# A Minibinder Against a Bacterial Polyketide Cyclase

The surface this binder covers is mostly the face of a β-sheet, where exposed aromatic residues sit among charged and polar ones. The target is a polyketide cyclase from Bacteria, and the sequence shown may be one domain of it. The binder is a minibinder whose three helices lie against that sheet. The poses and binding effects described here are all computed from structure; none has been measured.

Target sequence: MHFNLTIPIRRTPEEVFAFLRDKHAFPRQRGSPVLELEKITPGAVGIGTRFREVVRMLPLVRGEIFSRVTRFEPYRCLQEEFWGAGMSGWLTYTFNPHEGGTLLVQDQIIEVDGLLKLLMPLMRAVLVRRLRGRLIEIHNLLEDGWPVTV

Starting binder sequence: MKKELTVSERNKLTFKTWKKFKKKYPKLYKEYIENPEDDEIAEKYMKKQKEYFDKHLPPPDYIN

Predicted starting complex, target first:
């Protein structure tokens, strides 16, 4: 499955990048499927940094997803490899200057294994909704003035 | 003149290359995904992945 989603944000690329770089530090919004998010690797975020994430897959089903930063180009690109909960893939954010703010592009490829393949039409619909909701959450936090360290 | 890949096109190519990498080194990949908190395993995996990707994936375009 391949998703390419965009959202304009009225914050600079430097600010949007810093927000996503430090995703482990921002609060979980009500209704977010992300229940826990922890940076496993000590030190500053960069290539090789790993995160652990607990996600609500279904109302009573949780999954554990790990990720690793694979591309780290400040204010331009952030890319991660991820795996867990019967899924794996690659997530790429790009940060494009746009009318004094940022056009955030989220490009994500998700491979689904095992029994989850039998639910592919439902899985795709759920994932599109969740990925779009995540972008809206990022947009709202940043435009509400969430503080970032550039 | 080289055509610039879109983010989508490059991500698809990265994913295709990664699937081939897993097929070539299945034991290394399994060890990596089963031990996400082990730094030595992660370093070994990342080194081999970088070597493979550098040989089989075009470098990213840099536009200043």
């Amino acid at each position: 499955m391949h998703f390419n989603l965009t959202i304009p944000i009225r914050r600079t690329p430097e600010e949007v990048f810093a927000f996503l770089r430090d995703k482990h530090a921002f609060p979980r919004q009500r209704g977010s499927p992300v229940l826990e998010l922890e940076k496993i690797t000590p030190g500053a975020v960069g290539i090789g940094t790993r995160f652990r994430e607990v996600v609500r897959m279904l109302p009573l089903v949780r999954g554990e997803i790990f990720s690793r930063v694979t591309r780290f180009e400040p204010y331009r690109c952030l890319q991660e490899e991820f795996w867990g909960a019967g899924m794996s893939g690659w997530l790429t954010y790009t940060f494009n200057p746009h009318e004094g703010g940022t056009l955030l592009v989220q490009d994500q490829i998700i491979e689904v294994d095992g029994l989850l393949k039998l639910l592919m039409p439902l899985m795709r619909a759920v994932l599109v909704r969740r990925l779009r909701g995540r972008l809206i959450e990022i947009h709202n936090l940043l435009e509400d003035g969430w503080p970032v360290t550039v | 003149m080289k055509k610039e890949l879109t983010v989508s096109e490059r991500n698809k190519l990265t994913f295709k290359t990664w699937k081939k990498f897993k097929k070539k080194y299945p034991k290394l990949y399994k060890e990596y995904i089963e031990n996400p908190e082990d730094d030595e395993i992660a370093e070994k995996y990342m080194k081999k992945q970088k070597e493979y990707f550098d040989k089989h994936l075009p470098p990213p375009d840099y536009i200043n």

At the start, helix 1 of the binder runs along the target's W90, T92, D107, I109 and E111. Helix 2 reaches the target's W83 and R68. A loop and helix 3 cover the target's R50, F66, G48, R68 and E81. Each question below compares a variant with the parent sequence, meaning the best design found up to that point.

1. If N11T/D38G were made, would predicted binding to the target suffer? Yes, it would suffer badly, and the parent sequence stays as it was. In helix 1, the binder's N11 hydrogen-bonds to both the backbone and the side chain of the target's D107 and packs against D107 and I109. D38, in the loop before helix 3, only just reaches the target's R50. The variant has no reliable modelled pose, so its new contacts can't be read. Losing asparagine's amide is a plausible cost, but the two substitutions are not separated.

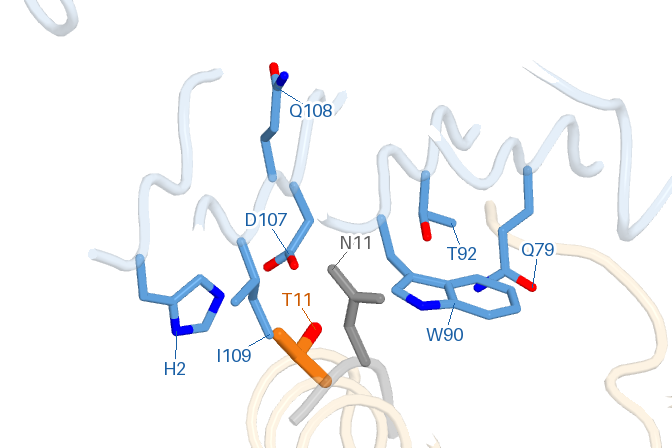
N11T, with the old side chain in gray, the new one in orange and target residues, including D107 and I109, in blue; the variant is laid onto the earlier design's pose. These views use one predicted model apiece and draw its polar contacts as dashes; the text counts only contacts that most of the models share.

2. Does E4L/I33T reduce predicted binding to the target? No, it increases it, and both substitutions carry forward into the parent sequence. Position 4, near the start of the binder, has no steady contact with the target before or after. In helix 2, I33 packs on the target's W83; T33 keeps that packing, and its backbone now hydrogen-bonds to W83. Elsewhere, the binder's Q49 now packs on the target's W90, and Y62 both packs on and hydrogen-bonds to R71. The contacts point to I33T as the likelier source of the gain, though E4L was never tried alone.

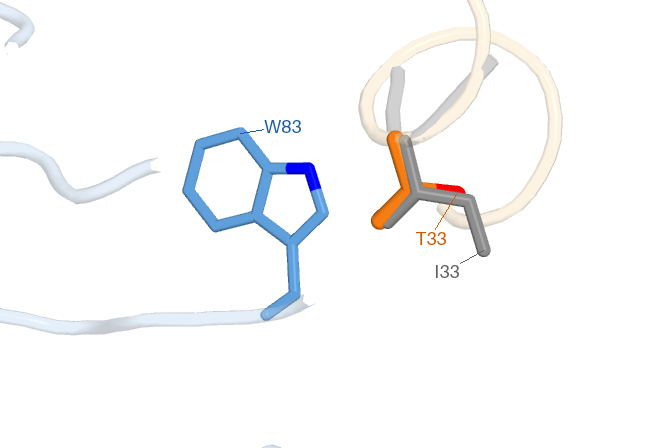
Close-up of I33T beside the target's W83.

3. What's the likely effect of T14S/N64A? Likely a loss in binding, so the parent sequence is kept. In helix 1, T14 packs on the target's W90, and S14 still does. At the tail, N64 lies at the edge of the target's N96 and V105, and A64 has no steady contact. The binder's Y45 loses its hydrogen bond to E81 and its packing there, while Q49 comes away from W90. In partial exchange, Y32 hydrogen-bonds to E81, and F15 packs on G89 and W90. Serine is smaller than threonine, so it may simply offer W90 less, but the pair leaves this unsettled.

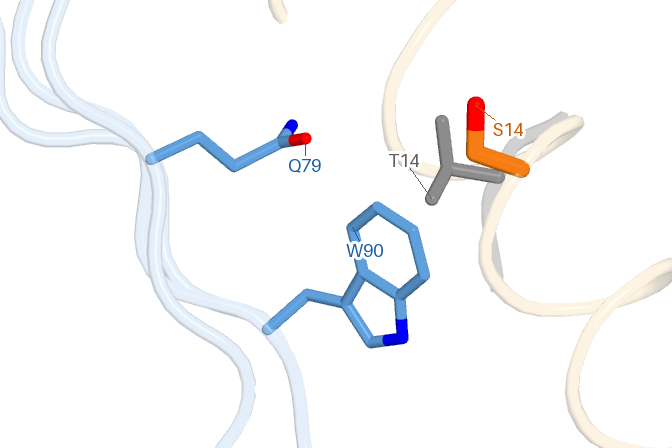
Close-up of T14S with the target's Q79 and W90.

4. Estimate whether W18R/P36G improves, impairs, or maintains predicted binding. It likely impairs it severely, and neither substitution is kept. In helix 1, the binder's W18 hydrogen-bonds to the target's E81 and packs on S88, G89 and W90. P36, in the loop, packs on F66, and its backbone hydrogen-bonds to R50. No trustworthy pose emerges for the variant. Arginine could suit the acidic E81, but it gives up the large aromatic surface that W18 lays against W90, which may be the greater loss. How much P36G adds is unknown.

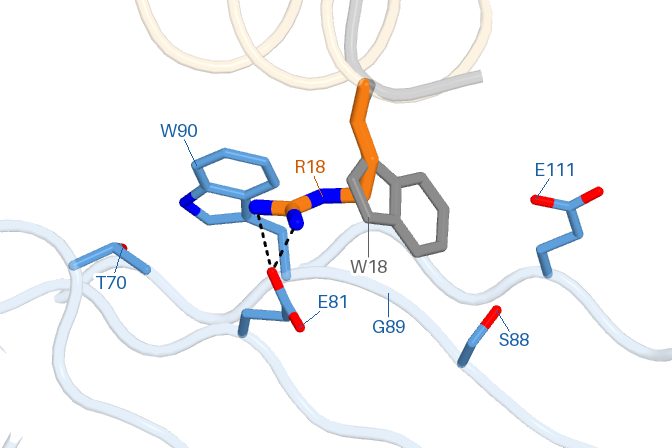
Close-up of W18R with target residues including E81, S88, G89 and W90.

5. Does E34S bring about stronger predicted binding than that of the parent sequence? No; binding about matches the reference, and the parent sequence is unchanged. E34 sits in helix 2 without a steady target contact, and S34 has none either. The one visible change is at the binder's tail, where Y62 loses its packing on, and hydrogen bond to, the target's R71. As the prediction hardly moves, that tail contact may be worth little here.

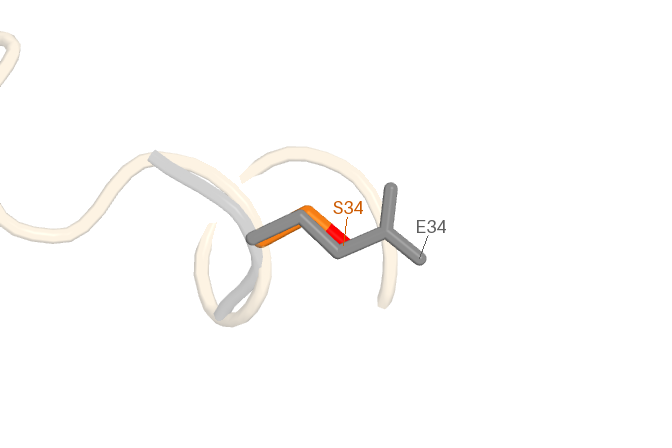
Close-up of E34S, with no target residue close enough to be drawn.

6. If M46Q/Y62R were made, would predicted binding to the target suffer? Yes, it would suffer badly, and the parent sequence stands. In helix 3, M46 packs on the target's G48 and R68, whereas Q46 does no more than graze L5. Y62 packs on R71 and C77 and hydrogen-bonds to R71; R62 makes no steady contact. The whole pose shifts, and the binder's S8, Y45 and Q49 lose contacts with H2, E81 and W90 respectively. A polar glutamine may be a poor stand-in for methionine's greasy packing, but the effects of the two substitutions can't be told apart.

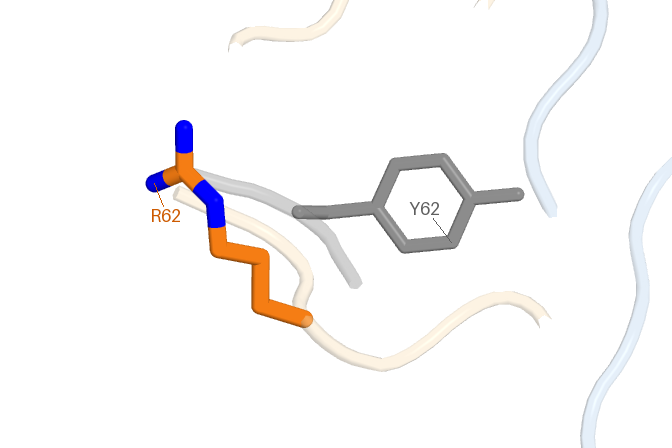
Close-up of Y62R, with the old binder laid onto the new pose and no target residue close enough to be drawn.

7. Does K12P reduce predicted binding to the target? Yes, it reduces it, and K12 stays. This lysine lies in helix 1 and packs on the target's H2; P12 makes only marginal contact with H2 and I109. Nearby, the binder's S8 loses its hydrogen bonds to H2 and D107, while the distant Y62 picks up packing on E73. Proline fits poorly inside a helix, so a local disturbance of helix 1 is a reasonable inference.

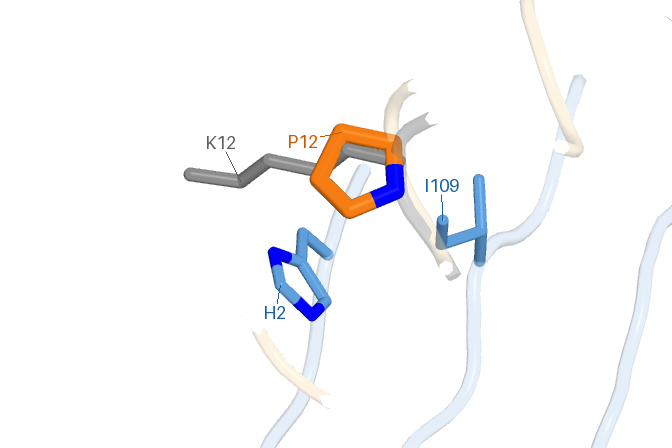
Close-up of K12P with the target's H2 and I109.

8. What's the likely effect of K12V/Y32F? Likely a gain in binding, and both substitutions join the parent sequence. V12 touches the target's H2 and I109 only lightly, where K12 packed on H2. In helix 2, Y32 packs on R68 and W83 and hydrogen-bonds to R68; F32 gives up that bond but packs on R50, R68 and W83. The binder's P36 gains packing on I40, while Q49 loses its hydrogen bond to E81 and its packing on W90. Tyrosine's hydroxyl seems expendable at position 32, though the gain can't be assigned to either substitution.

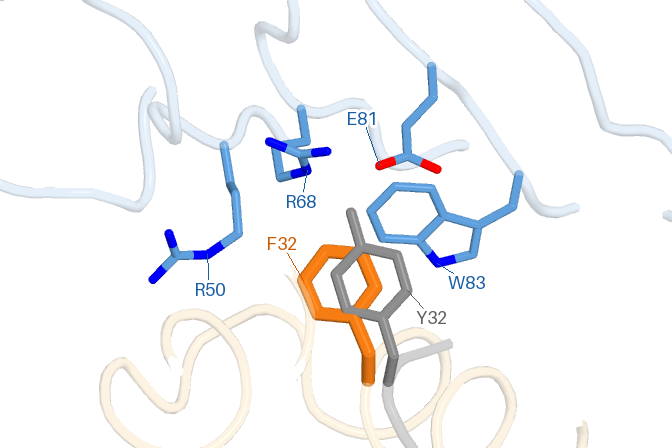
Close-up of Y32F with the target's R50, R68, E81 and W83.

9. Estimate whether S8R/N11H improves, impairs, or maintains predicted binding. It likely impairs it, so S8 and N11 remain. Both lie in helix 1. S8 hydrogen-bonds to the target's H2; R8 instead packs on and hydrogen-bonds to N4 and forms a salt bridge with D107. N11 hydrogen-bonds to Q79, T92 and D107. H11 keeps the bond to T92, adds one to the backbone of W90, and packs widely from W90 to I109. The binder's P36 also loses I40. These contacts look rich, so they don't explain the loss; the missing amide bonds to Q79 and D107 may matter more than the added packing.

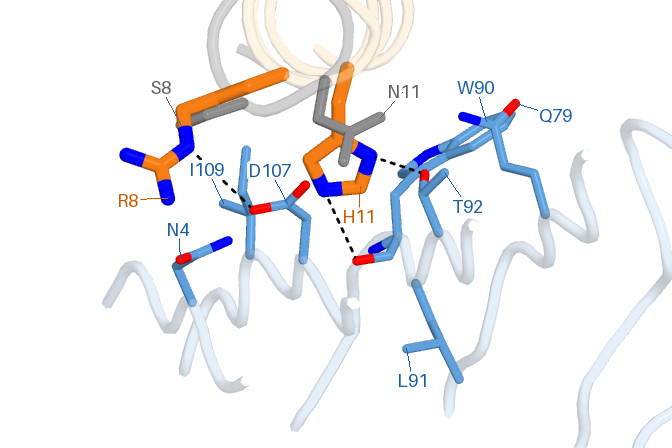
Close-up of S8R and N11H with target residues including N4, W90, T92 and D107.

10. Does Y29H/Q49F bring about stronger predicted binding than that of the parent sequence? No, binding weakens greatly, and the parent sequence is retained. Y29, in helix 2, sits at the margin of the target's E81, W83 and S88, and H29 loses even that. In helix 3, Q49 hydrogen-bonds to R68, while F49 packs on a different patch: L58, P59 and V61. The binder's W18 loses its contacts with E81 and G89, and S8 loses H2. Phenylalanine's side chain can't replace the hydrogen bond to R68, a likely part of the cost, although Y29H came with it.

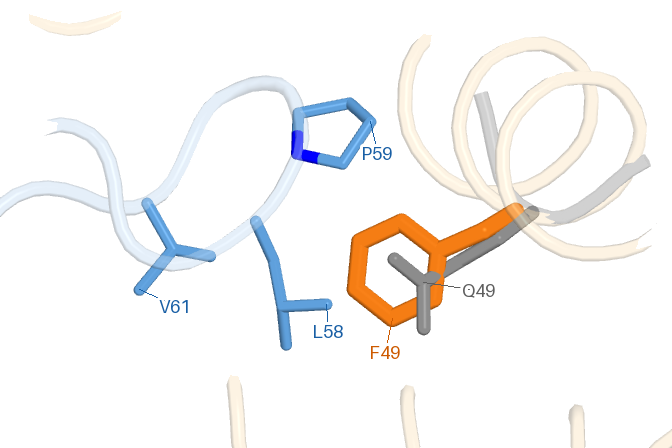
Close-up of Q49F with the target's L58, P59 and V61, the old binder laid onto the new pose.

11. If T14W/P36R were made, would predicted binding to the target suffer? Yes, it would suffer badly, and neither substitution is carried forward. T14 packs on the target's W90 from helix 1. In the loop, P36 packs on I40 and F66, and its backbone hydrogen-bonds to R50. The model doesn't settle on a dependable pose for the variant. Arginine brings a positive charge close to the target's own R50, a probable penalty, but tryptophan's part in the loss remains unknown.

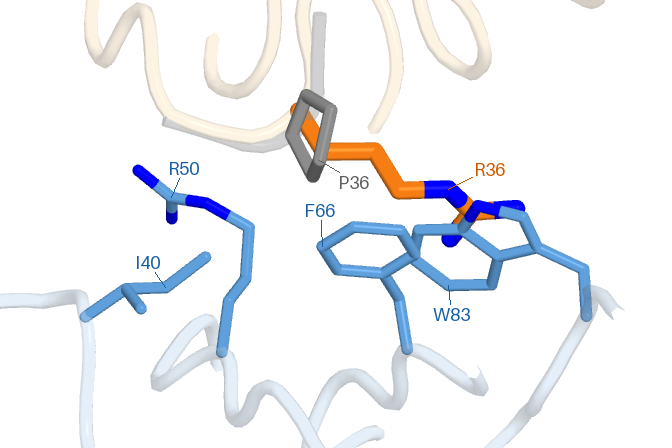
Close-up of P36R with the target's I40, R50, F66 and W83, the variant laid onto the earlier design's pose.

12. Does K19I/K22I reduce predicted binding to the target? Yes, it reduces it greatly, and both lysines stay. Late in helix 1, K19 and K22 each form a salt bridge with the target's E111. I19 and I22 do little more than brush L119, and the binder settles in a different pose. Isoleucine has no positive charge to pair with E111, which plausibly explains the loss, though it is unclear whether one lysine matters more than the other.

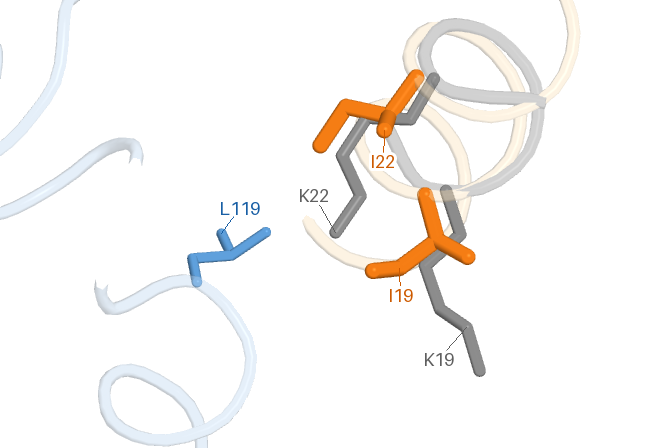
Close-up of K19I and K22I near the target's L119, the old binder laid onto the new pose.

13. What's the likely effect of K19R/F32N? Likely no real change in binding, and the parent sequence is kept. K19 has a salt bridge with the target's E111, but R19 makes only slight contact there. F32 packs on R50, R68 and W83, while N32 only skims W83. The binder's P36 also loses I40. Against this, Y45 gains packing on R68, and Q49 gains a hydrogen bond to E81. Those gains may offset the losses, so neither position can be called unimportant on this evidence.

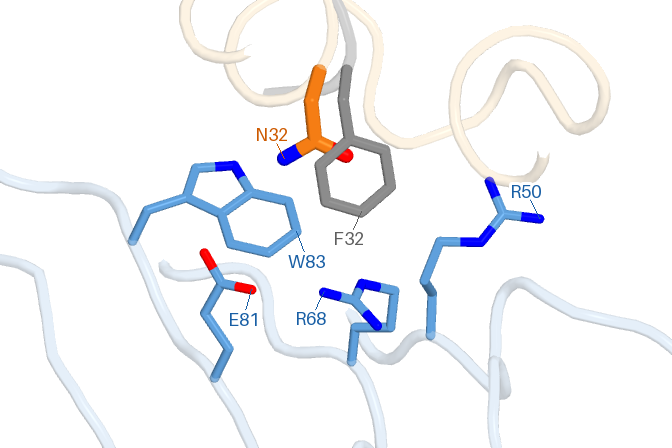
Close-up of F32N with the target's R50, R68, E81 and W83.

14. Estimate whether F32W/F53K improves, impairs, or maintains predicted binding. It likely impairs it severely, and the parent sequence holds its place. W32 packs on the same target residues as F32: R50, R68 and W83. In helix 3, F53 packs on W90, but K53 hardly meets it. The binder's Q49 gains a hydrogen bond to E81, while P36 loses I40 and M46 loses G48. Swapping an aromatic ring for a charged chain beside W90 is the more suspect change, but F32W isn't cleared by this pairing.

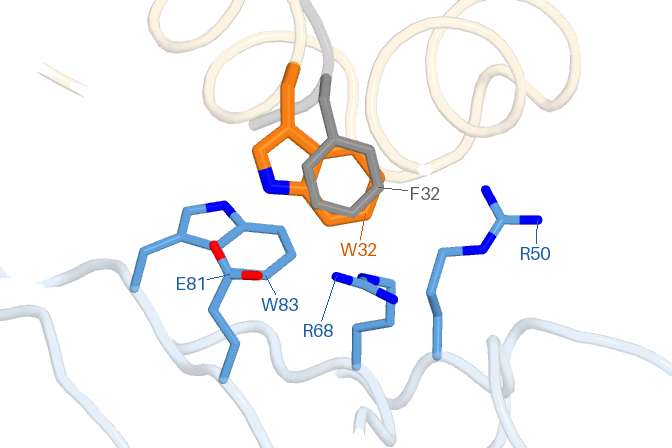
Close-up of F32W with the target's R50, R68, E81 and W83.

15. Does Q49V/Y62M bring about stronger predicted binding than that of the parent sequence? No, binding weakens greatly, and neither substitution is adopted. Q49 hydrogen-bonds to the target's R68 from helix 3, and Y62, near the tail, lies just within reach of R76. The variant yields no pose firm enough to interpret. Valine's side chain can't make a hydrogen bond, so losing the link to R68 is a likely cost; Y62M may also contribute.

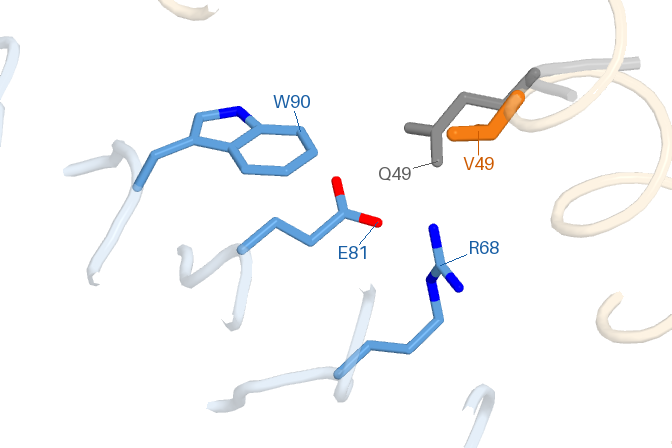
Close-up of Q49V with the target's R68, E81 and W90, the variant laid onto the earlier design's pose.

16. If T14Q were made, would predicted binding to the target suffer? No, binding would actually improve, and Q14 enters the parent sequence. T14 packs on the target's W90 from helix 1. Q14 keeps that packing and adds a hydrogen bond to Q79. The binder's Q49 also gains a hydrogen bond to E81, while K19 loses its salt bridge with E111. Glutamine is longer than threonine and still polar, which probably lets it serve both W90 and Q79. Here a single substitution accounts for the whole gain.

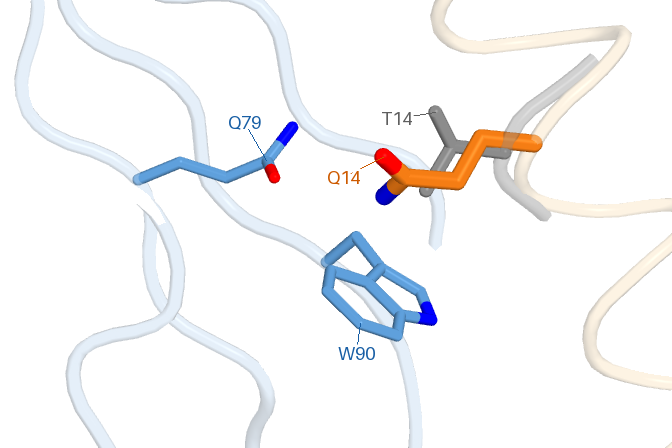
Close-up of T14Q with the target's Q79 and W90.

17. Does E37I/D38F reduce predicted binding to the target? Yes, it reduces it greatly, and both acids stay. In the loop before helix 3, E37 comes just close enough to the target's I40 and R50 to touch them, and D38 does the same with R50. The variant's pose is too uncertain to show what replaces those contacts. Removing two negative charges near the positive R50 is a plausible cause, with the shares of the two substitutions unresolved.

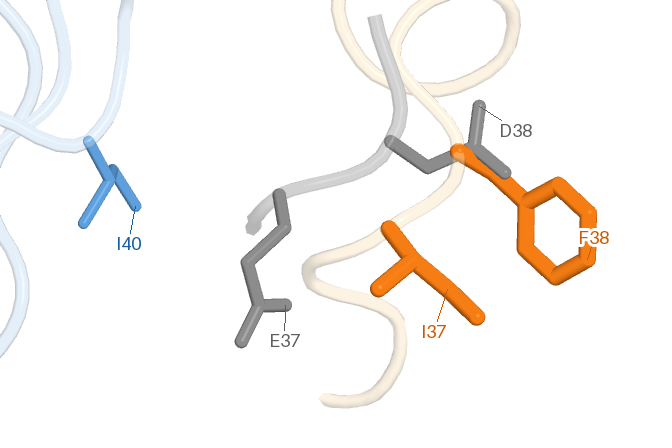
Close-up of E37I and D38F with the target's I40, the variant laid onto the earlier design's pose.

The best design overall is therefore the T14Q variant, which carries E4L, K12V, T14Q, Y32F and I33T relative to the start. Its predicted binding is far better than the starting design's, and its modelled interface is confident.

Final binder sequence: MKKLLTVSERNVLQFKTWKKFKKKYPKLYKEFTENPEDDEIAEKYMKKQKEYFDKHLPPPDYIN

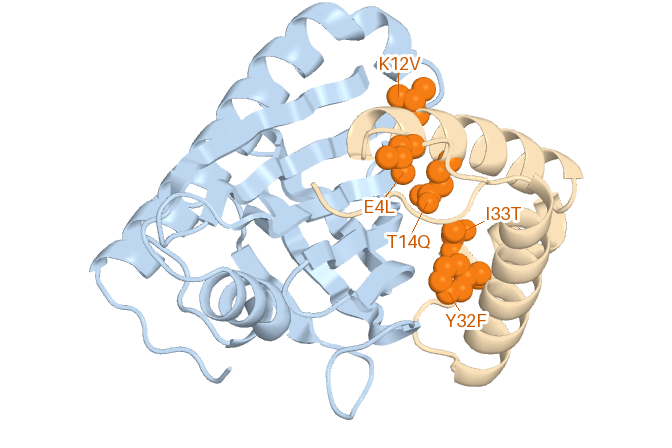
The whole final complex, with the target in pale blue, the binder in pale orange and the side chains that differ from the start as orange spheres.

What does this target want from a binder? Around its W90, the predictions favor aromatic side chains at binder positions 18 and 53, and a mid-sized polar one at 14. Glutamine at 14 has the clearest support, because it was tested alone. Serine and tryptophan there both came in losing pairs. Asparagine is favored at 11, where it hydrogen-bonds to the target's Q79, T92 and D107; threonine and histidine both fared worse, each alongside another substitution.

Near the target's E111, keep positive charge at 19 and 22. The final design holds its salt bridge through K22 and does without K19's, so K19's pairing may be the less critical. At 12, valine belongs to a winning pair, and proline is best avoided.

Over the target's W83, threonine at 33 and phenylalanine at 32 are favored, though each arrived with a partner. Position 32 may be tolerant, since asparagine there, paired with K19R, left the prediction about level.

Around the target's R50, the predictions favor proline at 36 and acids at 37 and 38. D39 forms a salt bridge with R50, but was never varied. At 49, glutamine can hydrogen-bond to the target's R68 and E81, and both greasy replacements were in heavily losing pairs. Methionine at 46 also looks worth keeping, on the evidence of one pair.

The main things to avoid are greasy side chains where the binder now pairs with the target's charges, extra positive charge beside R50, and the loss of aromatic rings against W90. The tail is less clear: changes at Y62 appear in two poor pairs, yet its contact with R71 vanished once at no predicted cost.